User: The target is a leucine-rich repeat domain-containing protein from Archaea.

Target sequence: MSNYINYISLPENIGEMEGLCKLFMQNNQLESFPDSISQLRSLRAIGLQNNRLREFPECIQHLNLTYANLSGNPIKKYPNKLE

Starting antibody Fv, with heavy (HC) and light (LC) chains each numbered sequentially: VH: QVQLVQSGAEVKKPGSSVKVSCKASGYTFRTYAMHWVRQAPGQGLEWIGYIILFLGMIEYNQKFKDKATITADESTNTAYMELSSLRSEDTAVYYCAREHGPLDYWGQGTLVTVSS VL: DIQMTQSPSTLSASVGDRVTITCSASSSVEFLHWYQQKPGKAPKLLIYTADNLESGVPARFSGSGSGTEFTLTISSLQPDDFATYYCHQDWFPPYTFGQGTKVEVK

Predicted complex (target, then binder):
């Protein structure tokens, strides 16, 4: 699961990746999450551990995720309804 | 309408290299992962790795990290896999396959035969 | 690494038989798929995510299971179904296939 590139951000139009069912971006430098993530209807798993997210990425709440890992991020406030 | 057409069979000597191509059509090439899978004669399937151009991501099965190099050319919608330092145990059919959830479309396969 | 173990390795069956093939994962997987392969051909997707029938695949094929134990069932074997079947996990790399189950004429 290692990346050769340290990402600071994802493309704003990542929602165009229609067939993406899993996105593992752990151990990067992500500070934010593009709203278009909500368009990834096939997405089931997201791994974001050990990044730099300061806010919960609200856009993932509309997805049908069975796995989401946000550990190791400086998130200050989680929404009242999670998981 | 999705098609993956691979380059033809290759016969190679030990120690040489080979580059297999996989030309994609019928979908937006850069936004889907393209995988490579091999099958030695009479054997099962082994995952080699994938590339996703949109994310700039390439991942390898550790077993093939020093054997295979995966690239792609967006201008021709073609994925490539180069195998280096060929040995007889590299003899196999090599498939490309598109990920859309599962691997839903496969190329016809490319037989690479390594013999002296 | 997640190892996938299929059982049986070879199965002799007759047309009309109910055929069951199992796939056991060494740890839990969320994405488990089944493929059919005939000699000289690429694998063909049958079942994705444990129990979803791919478009164009006959209804006699079904899948079930979750976690570490998965099953492919052919309710009434047809002549076209003599082939090798593979389970495949693409949940966590390296993505791995079972060793295959050959279904052959009894």
């Amino acid at each position: 699961m290692s990346n050769y590139i340290n990402y600071i951000s994802l493309p704003e139009n990542i929602g165009e990746m229609e067939g993406l069912c899993k996105l593992f971006m752990q151990n990067n430098q992500l500070e934010s999450f593009p709203d278009s993530i909500s368009q990834l209807r096939s997405l089931r798993a997201i791994g974001l551990q050990n990044n730099r997210l300061r806010e919960f990425p609200e856009c993932i709440q509309h997805l049908n995720l069975t796995y989401a890992n946000l550990s190791g991020n400086p998130i200050k406030k989680y929404p009242n309804k999670l998981e | 309408q999705v098609q993956l057409v691979q380059s033809g069979a290759e016969v190679k000597k030990p120690g040489s290299s080979v580059k297999v191509s996989c030309k994609a059509s019928g979908y937006t090439f850069r936004t889907y992962a393209m995988h490579w899978v091999r099958q030695a004669p009479g054997q099962g399937l082994e995952w080699i790795g994938y590339i996703i151009l949109f994310l700039g991501m390439i991942e390898y099965n550790q077993k093939f990290k020093d054997k295979a190099t995966i690239t792609a050319d967006e201008s021709t919608n073609t994925a490539y896999m180069e195998l280096s330092s060929l040995r007889s145990e590299d003899t196999a059919v090599y498939y490309c396959a598109r990920e859309h959830g599962p691997l839903d479309y496969w190329g016809q396969g490319t037989l690479v035969t390594v013999s002296s | 690494d997640i190892q996938m173990t299929q059982s049986p390795s070879t199965l002799s069956a007759s047309v009309g038989d109910r055929v069951t093939i199992t796939c056991s994962a060494s740890s839990s997987v969320e994405f488990l798929h089944w493929y059919q392969q005939k000699p000289g051909k690429a694998p063909k997707l049958l079942i994705y995510t444990a129990d979803n029938l791919e478009s164009g695949v006959p209804a006699r094929f079904s899948g079930s299971g979750s976690g570490t134990e998965f099953t492919l069932t052919i309710s009434s074997l047809q002549p076209d179904d003599f082939a090798t079947y593979y389970c495949h996990q693409d949940w966590f790399p390296p993505y791995t296939f079972g060793q295959g189950t050959k279904v052959e004429v009894k």

Advisor: All structures and binding changes here are computed by a structure prediction model, not measured.

User: What does HC Phe54Leu + HC Gly101Lys do?

Advisor: It gives a large predicted gain and becomes the parent. In CDR-H2, Leu54 keeps the phenylalanine's contacts with target Pro11 and Met17 but gives up Asn13 and Ile14. In CDR-H3, where glycine only grazed target Gly19 and Cys21, Lys101 rests against both and forms a backbone-to-backbone hydrogen bond with Gly19. HC Ile52 also picks up target Met17, and HC His100 target Glu18. A better-seated CDR-H3 may explain the gain, though neither substitution is tested alone.

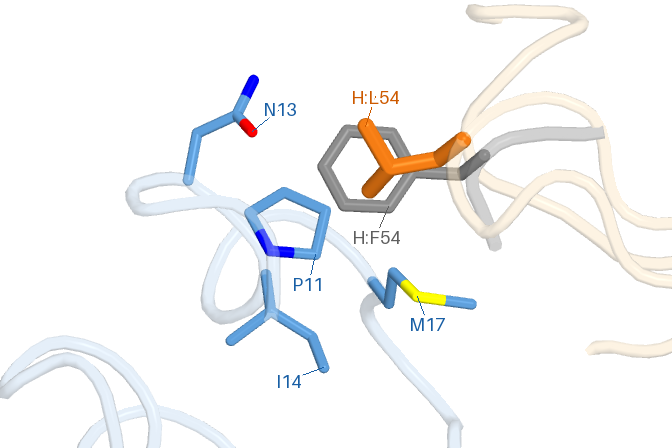
HC Phe54Leu beside target Pro11, Asn13, Ile14 and Met17, with the old side chain gray, the new one orange and target residues blue. In every panel, a dashed line is a polar contact in that particular model; a bond that most other predictions lack is treated as absent in the text.

User: How about HC Ile52Phe + HC Gly56Asp?

Advisor: The predicted loss is large. In the parent, Ile52 lies against target Met17 and Gly56 brushes target Tyr7, but the variant cannot be placed reliably. A bulky ring or a new charge might disturb how CDR-H2 meets this largely nonpolar patch.

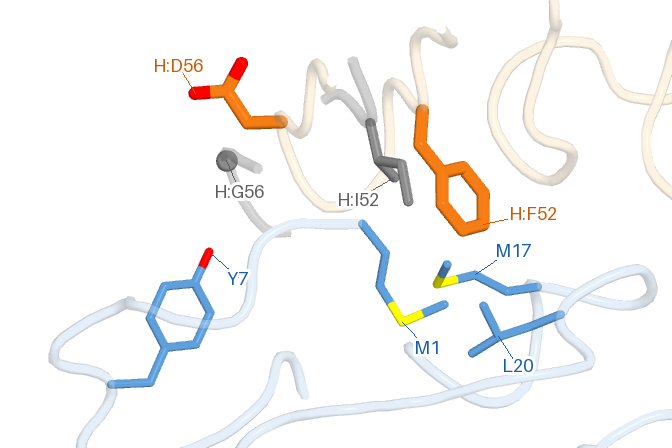
HC Ile52Phe + HC Gly56Asp with target Tyr7, Met17 and Leu20.

User: And HC Leu54Tyr + HC Gly56Trp + HC Glu59Tyr?

Advisor: These bring a large predicted loss. Leu54 contacts target Pro11 and Met17 in the parent, while Gly56 and Glu59 only skim target Tyr7 and Ser2. Three added rings may crowd the loop, but with no trustworthy binding mode, that remains a guess.

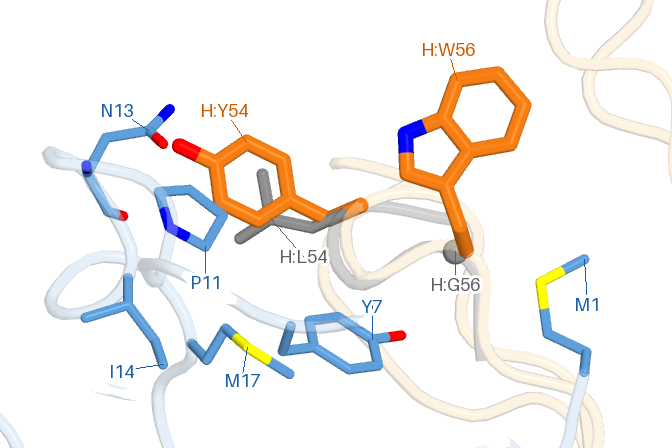
HC Leu54Tyr + HC Gly56Trp overlaid on the parent's pose, near target Tyr7, Pro11 and Met17.

User: What happens with HC Ile58Thr + HC Glu59His?

Advisor: There is a large predicted loss, and the docking becomes uncertain. Both original CDR-H2 residues make only glancing contact with target Ser2, so the contacts don't explain it.

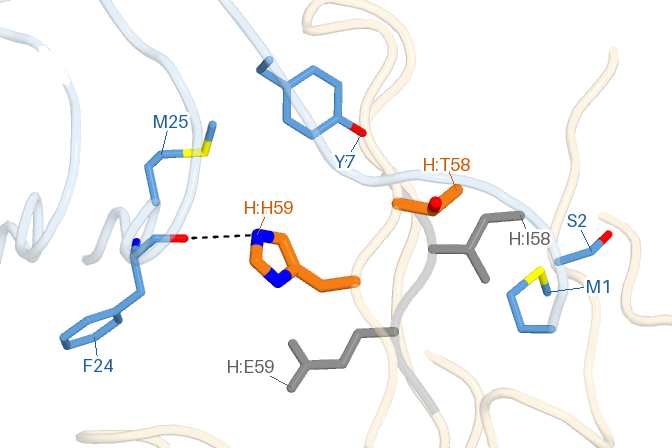
HC Ile58Thr + HC Glu59His with target Ser2, Tyr7 and Met25.

User: What about LC Trp91Thr?

Advisor: This substitution alone causes a large predicted loss. The CDR-L3 tryptophan covers Ala45 and Tyr67 on the target's strands, and with threonine no convincing complex emerges. A broad indole can lie over a small alanine and still reach a tyrosine ring, a span threonine probably cannot manage.

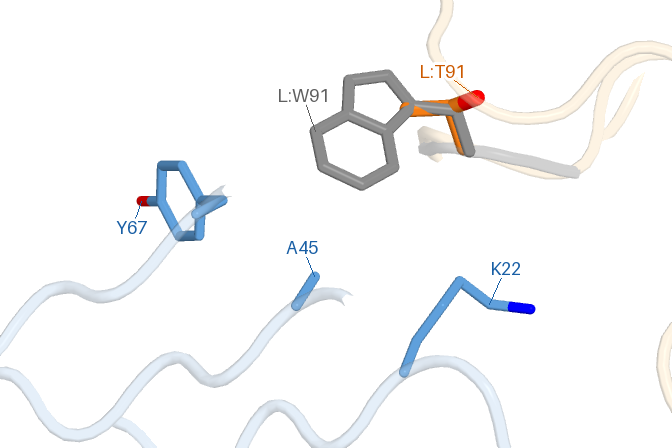
LC Trp91Thr superimposed on the parent's pose, with target Lys22, Ala45 and Tyr67.

User: How does HC Tyr32Phe fare?

Advisor: Predicted binding is essentially unchanged, so the parent stays. Either ring at this CDR-H1 position leans on target Glu18, suggesting that the hydroxyl contributes little. HC Met57 adds a contact with target Tyr4, to no evident benefit.

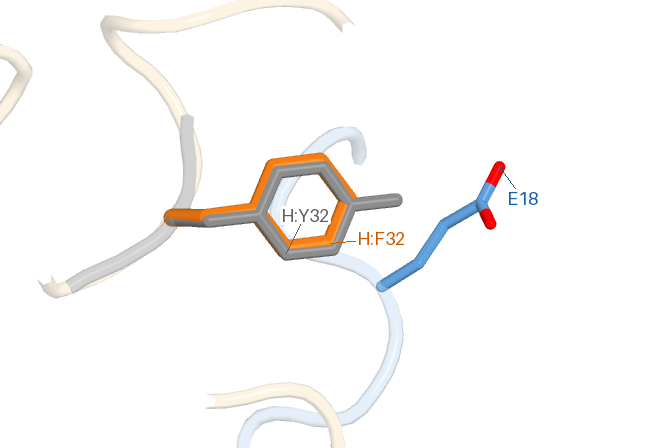
HC Tyr32Phe next to target Glu18.

User: And HC Arg30Phe + LC Phe31Tyr?

Advisor: The pair shows a large predicted loss and no dependable placement. HC Arg30 hardly reaches target Asn13 in the parent, whereas LC Phe31, in CDR-L1, nestles against target Cys21, Lys22 and Arg44. An added hydroxyl might fit poorly there, though the HC substitution could also be responsible.

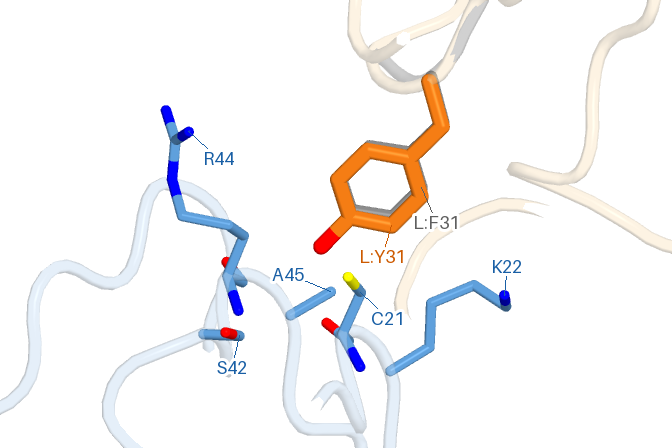
LC Phe31Tyr laid onto the parent's pose, among target Cys21, Lys22 and Arg44.

User: What does LC Glu30Leu do?

Advisor: It yields a predicted gain, making this variant the parent. The CDR-L1 glutamate sat against target Thr66, while leucine meets Tyr67 instead, and LC Trp91 now also reaches target Phe24. Leucine likely suits the tyrosine's ring better than a carboxylate does, extending the nonpolar cluster around the tryptophan.

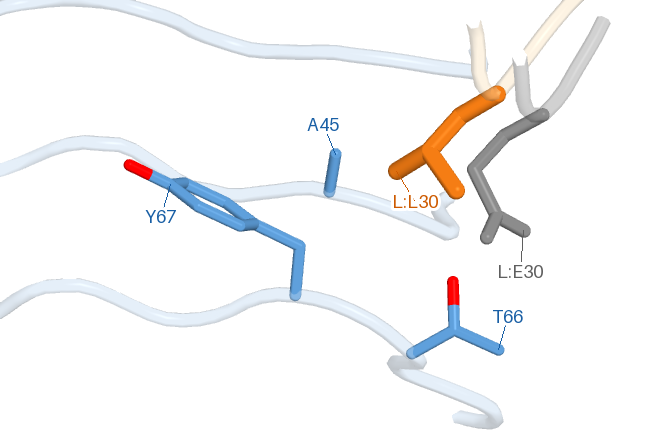
LC Glu30Leu with target Ala45, Thr66 and Tyr67.

User: How about HC Thr31Ser + HC Tyr32Thr + HC Leu54Trp?

Advisor: A large predicted loss follows. In the parent, Thr31 touches target Glu16 and Met17, Tyr32 touches Glu18, and Leu54 touches Pro11, Asn13 and Met17. The variant's position is unresolved. Trimming CDR-H1 could remove useful surface, or tryptophan could overfill the leucine's site.

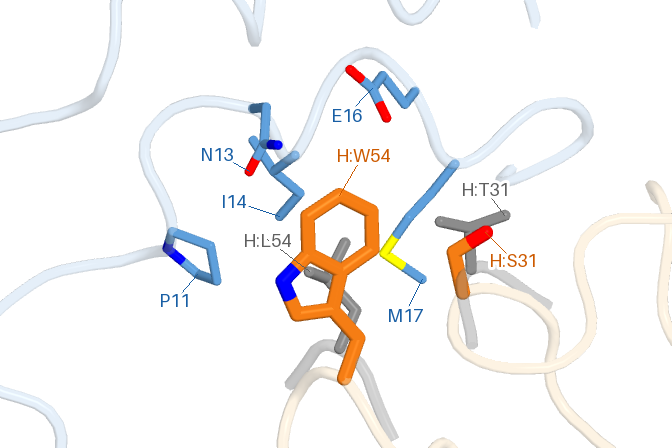
HC Thr31Ser + HC Leu54Trp near target Pro11, Asn13, Glu16 and Met17.

User: What comes of HC Thr31Asn + HC Gly56Lys?

Advisor: The prediction is about level with the parent, which is retained. Asn31 touches target Glu16 and Met17 more lightly than threonine does. Lys56 finds no consistent partner, where glycine skimmed target Ile5 and Tyr7. Position 56 can evidently accept a long, flexible side chain, at least in this pairing.

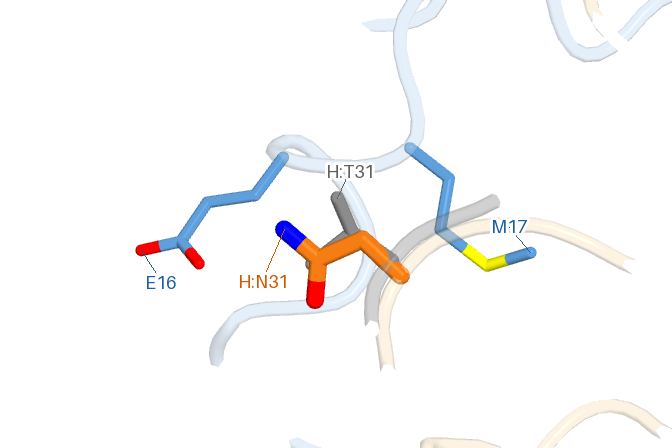
HC Thr31Asn beside target Glu16 and Met17.

User: And HC Leu54Ser + HC Glu99Ile + LC Leu30Phe?

Advisor: The result is a large predicted loss, with no credible docking. Serine offers less nonpolar surface to target Pro11 and Met17, isoleucine cannot keep the salt bridge from HC Glu99 to target Lys22, and phenylalanine adds bulk beside target Tyr67. Any of these could contribute.

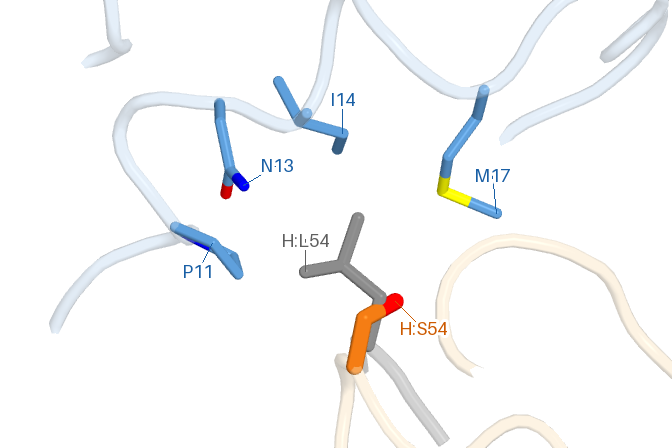
HC Leu54Ser overlaid on the parent's pose, with target Pro11, Asn13, Ile14 and Met17.

User: What about HC Lys101Ala + LC Asp90Ser?

Advisor: They produce a large predicted loss, leaving the binding mode unclear. In the parent, HC Lys101 engages target Gly19 and Cys21, and LC Asp90 has a backbone hydrogen bond with target Lys22. Backbone bonds need not depend on a particular side chain, so the cost may lie in the lysine's lost packing or the lost negative charge near Lys22.

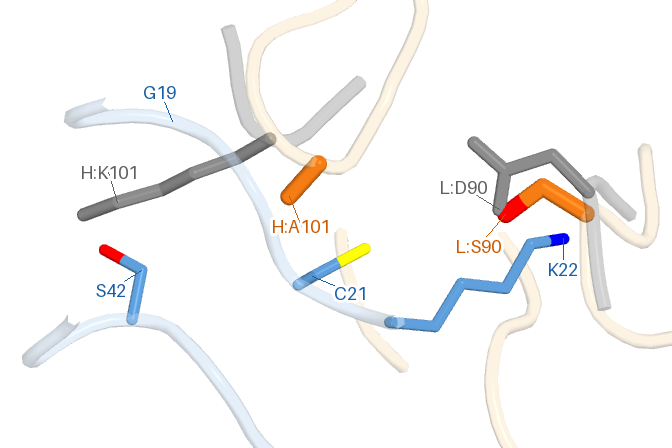
HC Lys101Ala + LC Asp90Ser with target Gly19, Cys21, Lys22 and Ser42.

User: How does HC Thr31Asn + HC Tyr32His + HC Pro102Ala fare?

Advisor: It earns a predicted gain and takes over as parent. Asn31 keeps target Glu16 but lets go of Met17, His32 preserves the contact with target Glu18, and position 102 in CDR-H3 has no lasting target contact before or after. The HC Met57 contact with target Met25 disappears, as does the HC Glu99 salt bridge to target Lys22. These contacts don't account for the gain. Histidine may suit the acidic neighbor, or alanine may relax the loop, but neither is isolated.

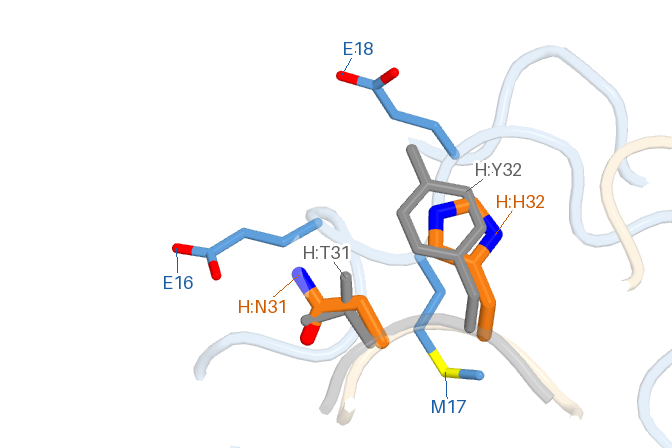
HC Thr31Asn + HC Tyr32His alongside target Glu16, Met17 and Glu18.

User: And HC Arg30Leu + HC Ile58Val + LC Leu30Ile?

Advisor: That is a predicted loss. LC Ile30 only grazes target Thr66 and Tyr67, where leucine sat firmly against Tyr67, perhaps because isoleucine branches closer to the backbone. HC position 30 trades a faint contact with target Asn13 for one with Met17, and HC position 58 stays out of steady contact. HC Leu55 also loses target Met17. New contacts, including a backbone hydrogen bond between HC Asn31 and target Glu18, do not compensate.

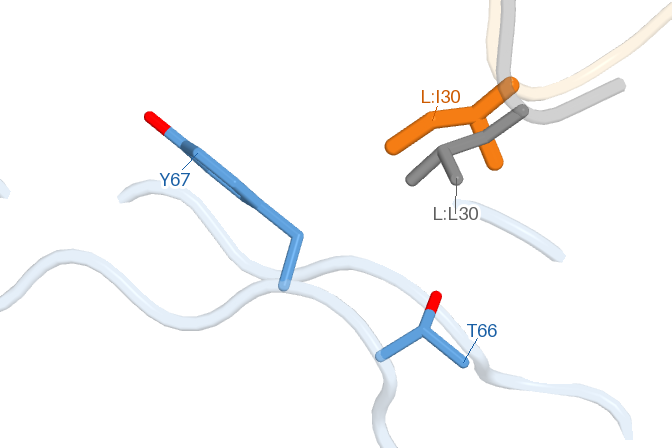
LC Leu30Ile beside target Thr66 and Tyr67.

User: What happens with HC Lys101Thr + LC Phe31Val?

Advisor: The model predicts a large loss. HC Thr101 keeps the lysine's contacts with target Gly19 and Cys21 and adds another hydrogen bond to the Gly19 backbone, while LC Asp90 gains a salt bridge to target Lys22. However, LC Val31 reaches only target Cys21, whereas phenylalanine also covered Lys22, Arg44 and Ala45. Losing the ring is the likelier cause, though the threonine cannot be cleared.

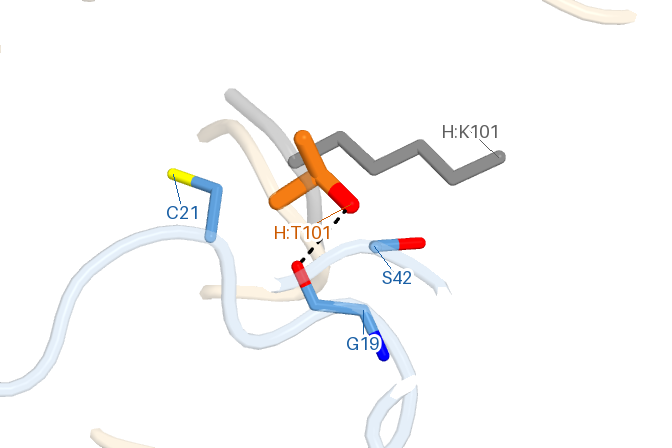
HC Lys101Thr with target Gly19, Cys21 and Ser42.

User: How about HC Leu54His + HC Leu55Pro + LC Tyr95Leu?

Advisor: This gives a large predicted loss and no well-defined complex. In the parent, both HC leucines contact target Pro11 and Met17, and Leu55 adds Ile14 and a backbone hydrogen bond with Tyr7. Histidine is more polar, and proline could distort the loop. In CDR-L3, leucine also removes the ring that lies along target Lys22. Their shares cannot be separated.

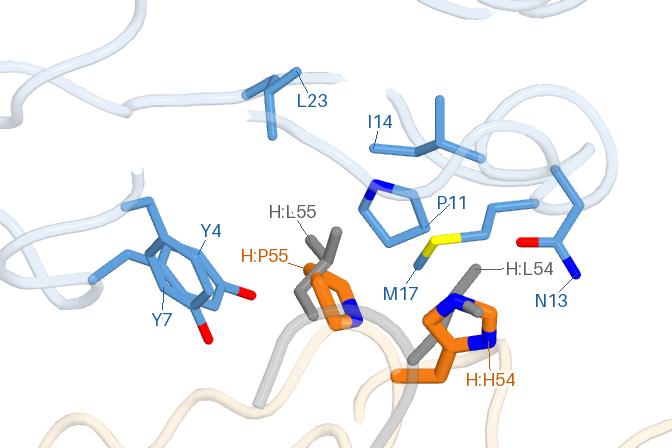
HC Leu54His + HC Leu55Pro near target Tyr7, Pro11, Ile14 and Met17.

User: Which design comes out best, and what does this target want?

Advisor: The best carries HC Thr31Asn + HC Tyr32His + HC Phe54Leu + HC Gly101Lys + HC Pro102Ala + LC Glu30Leu. It shows a large predicted gain over the start, with a confidently modelled interface.

Final sequences: VH: QVQLVQSGAEVKKPGSSVKVSCKASGYTFRNHAMHWVRQAPGQGLEWIGYIILLLGMIEYNQKFKDKATITADESTNTAYMELSSLRSEDTAVYYCAREHKALDYWGQGTLVTVSS VL: DIQMTQSPSTLSASVGDRVTITCSASSSVLFLHWYQQKPGKAPKLLIYTADNLESGVPARFSGSGSGTEFTLTISSLQPDDFATYYCHQDWFPPYTFGQGTKVEVK

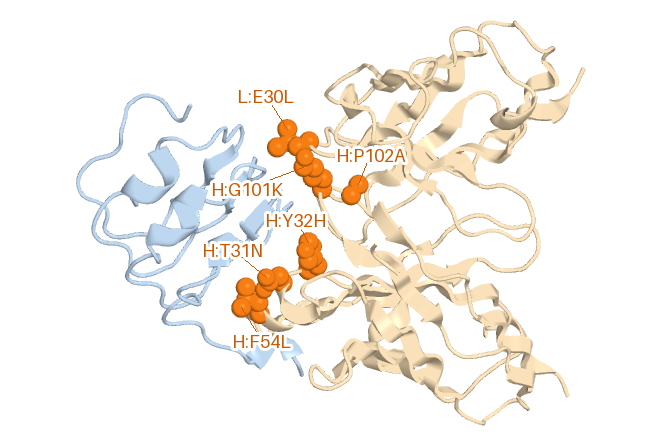
The whole final complex, with the target pale blue, the binder pale orange and side chains that differ from the start as orange spheres.

The predictions favor medium-sized aliphatic side chains at HC 52, 54 and 55 against the target's Pro11, Ile14 and Met17 patch, with backbone hydrogen bonds from HC Leu55 and Gly56 to target Tyr7. Along target Glu16 to Cys21, they favor HC Asn31, a ring at HC 32, and HC His100 and Lys101 bonding to the backbone of target Glu18 and Gly19.

On the target's strands, they favor broad nonpolar coverage: LC Trp91 over target Phe24, Ala45 and Tyr67, LC Leu30 beside Tyr67, and LC Phe31 across Cys21, Lys22, Arg44 and Ala45. LC Asp90 and Tyr95 attend to target Lys22, whose salt bridge with HC Glu99 appears dispensable.

The clearest thing to avoid is shrinking LC Trp91. The predictions also caution against replacing LC Phe31 or HC Lys101, or putting bulky or polar side chains at HC 54, though those warnings rest on combined substitutions.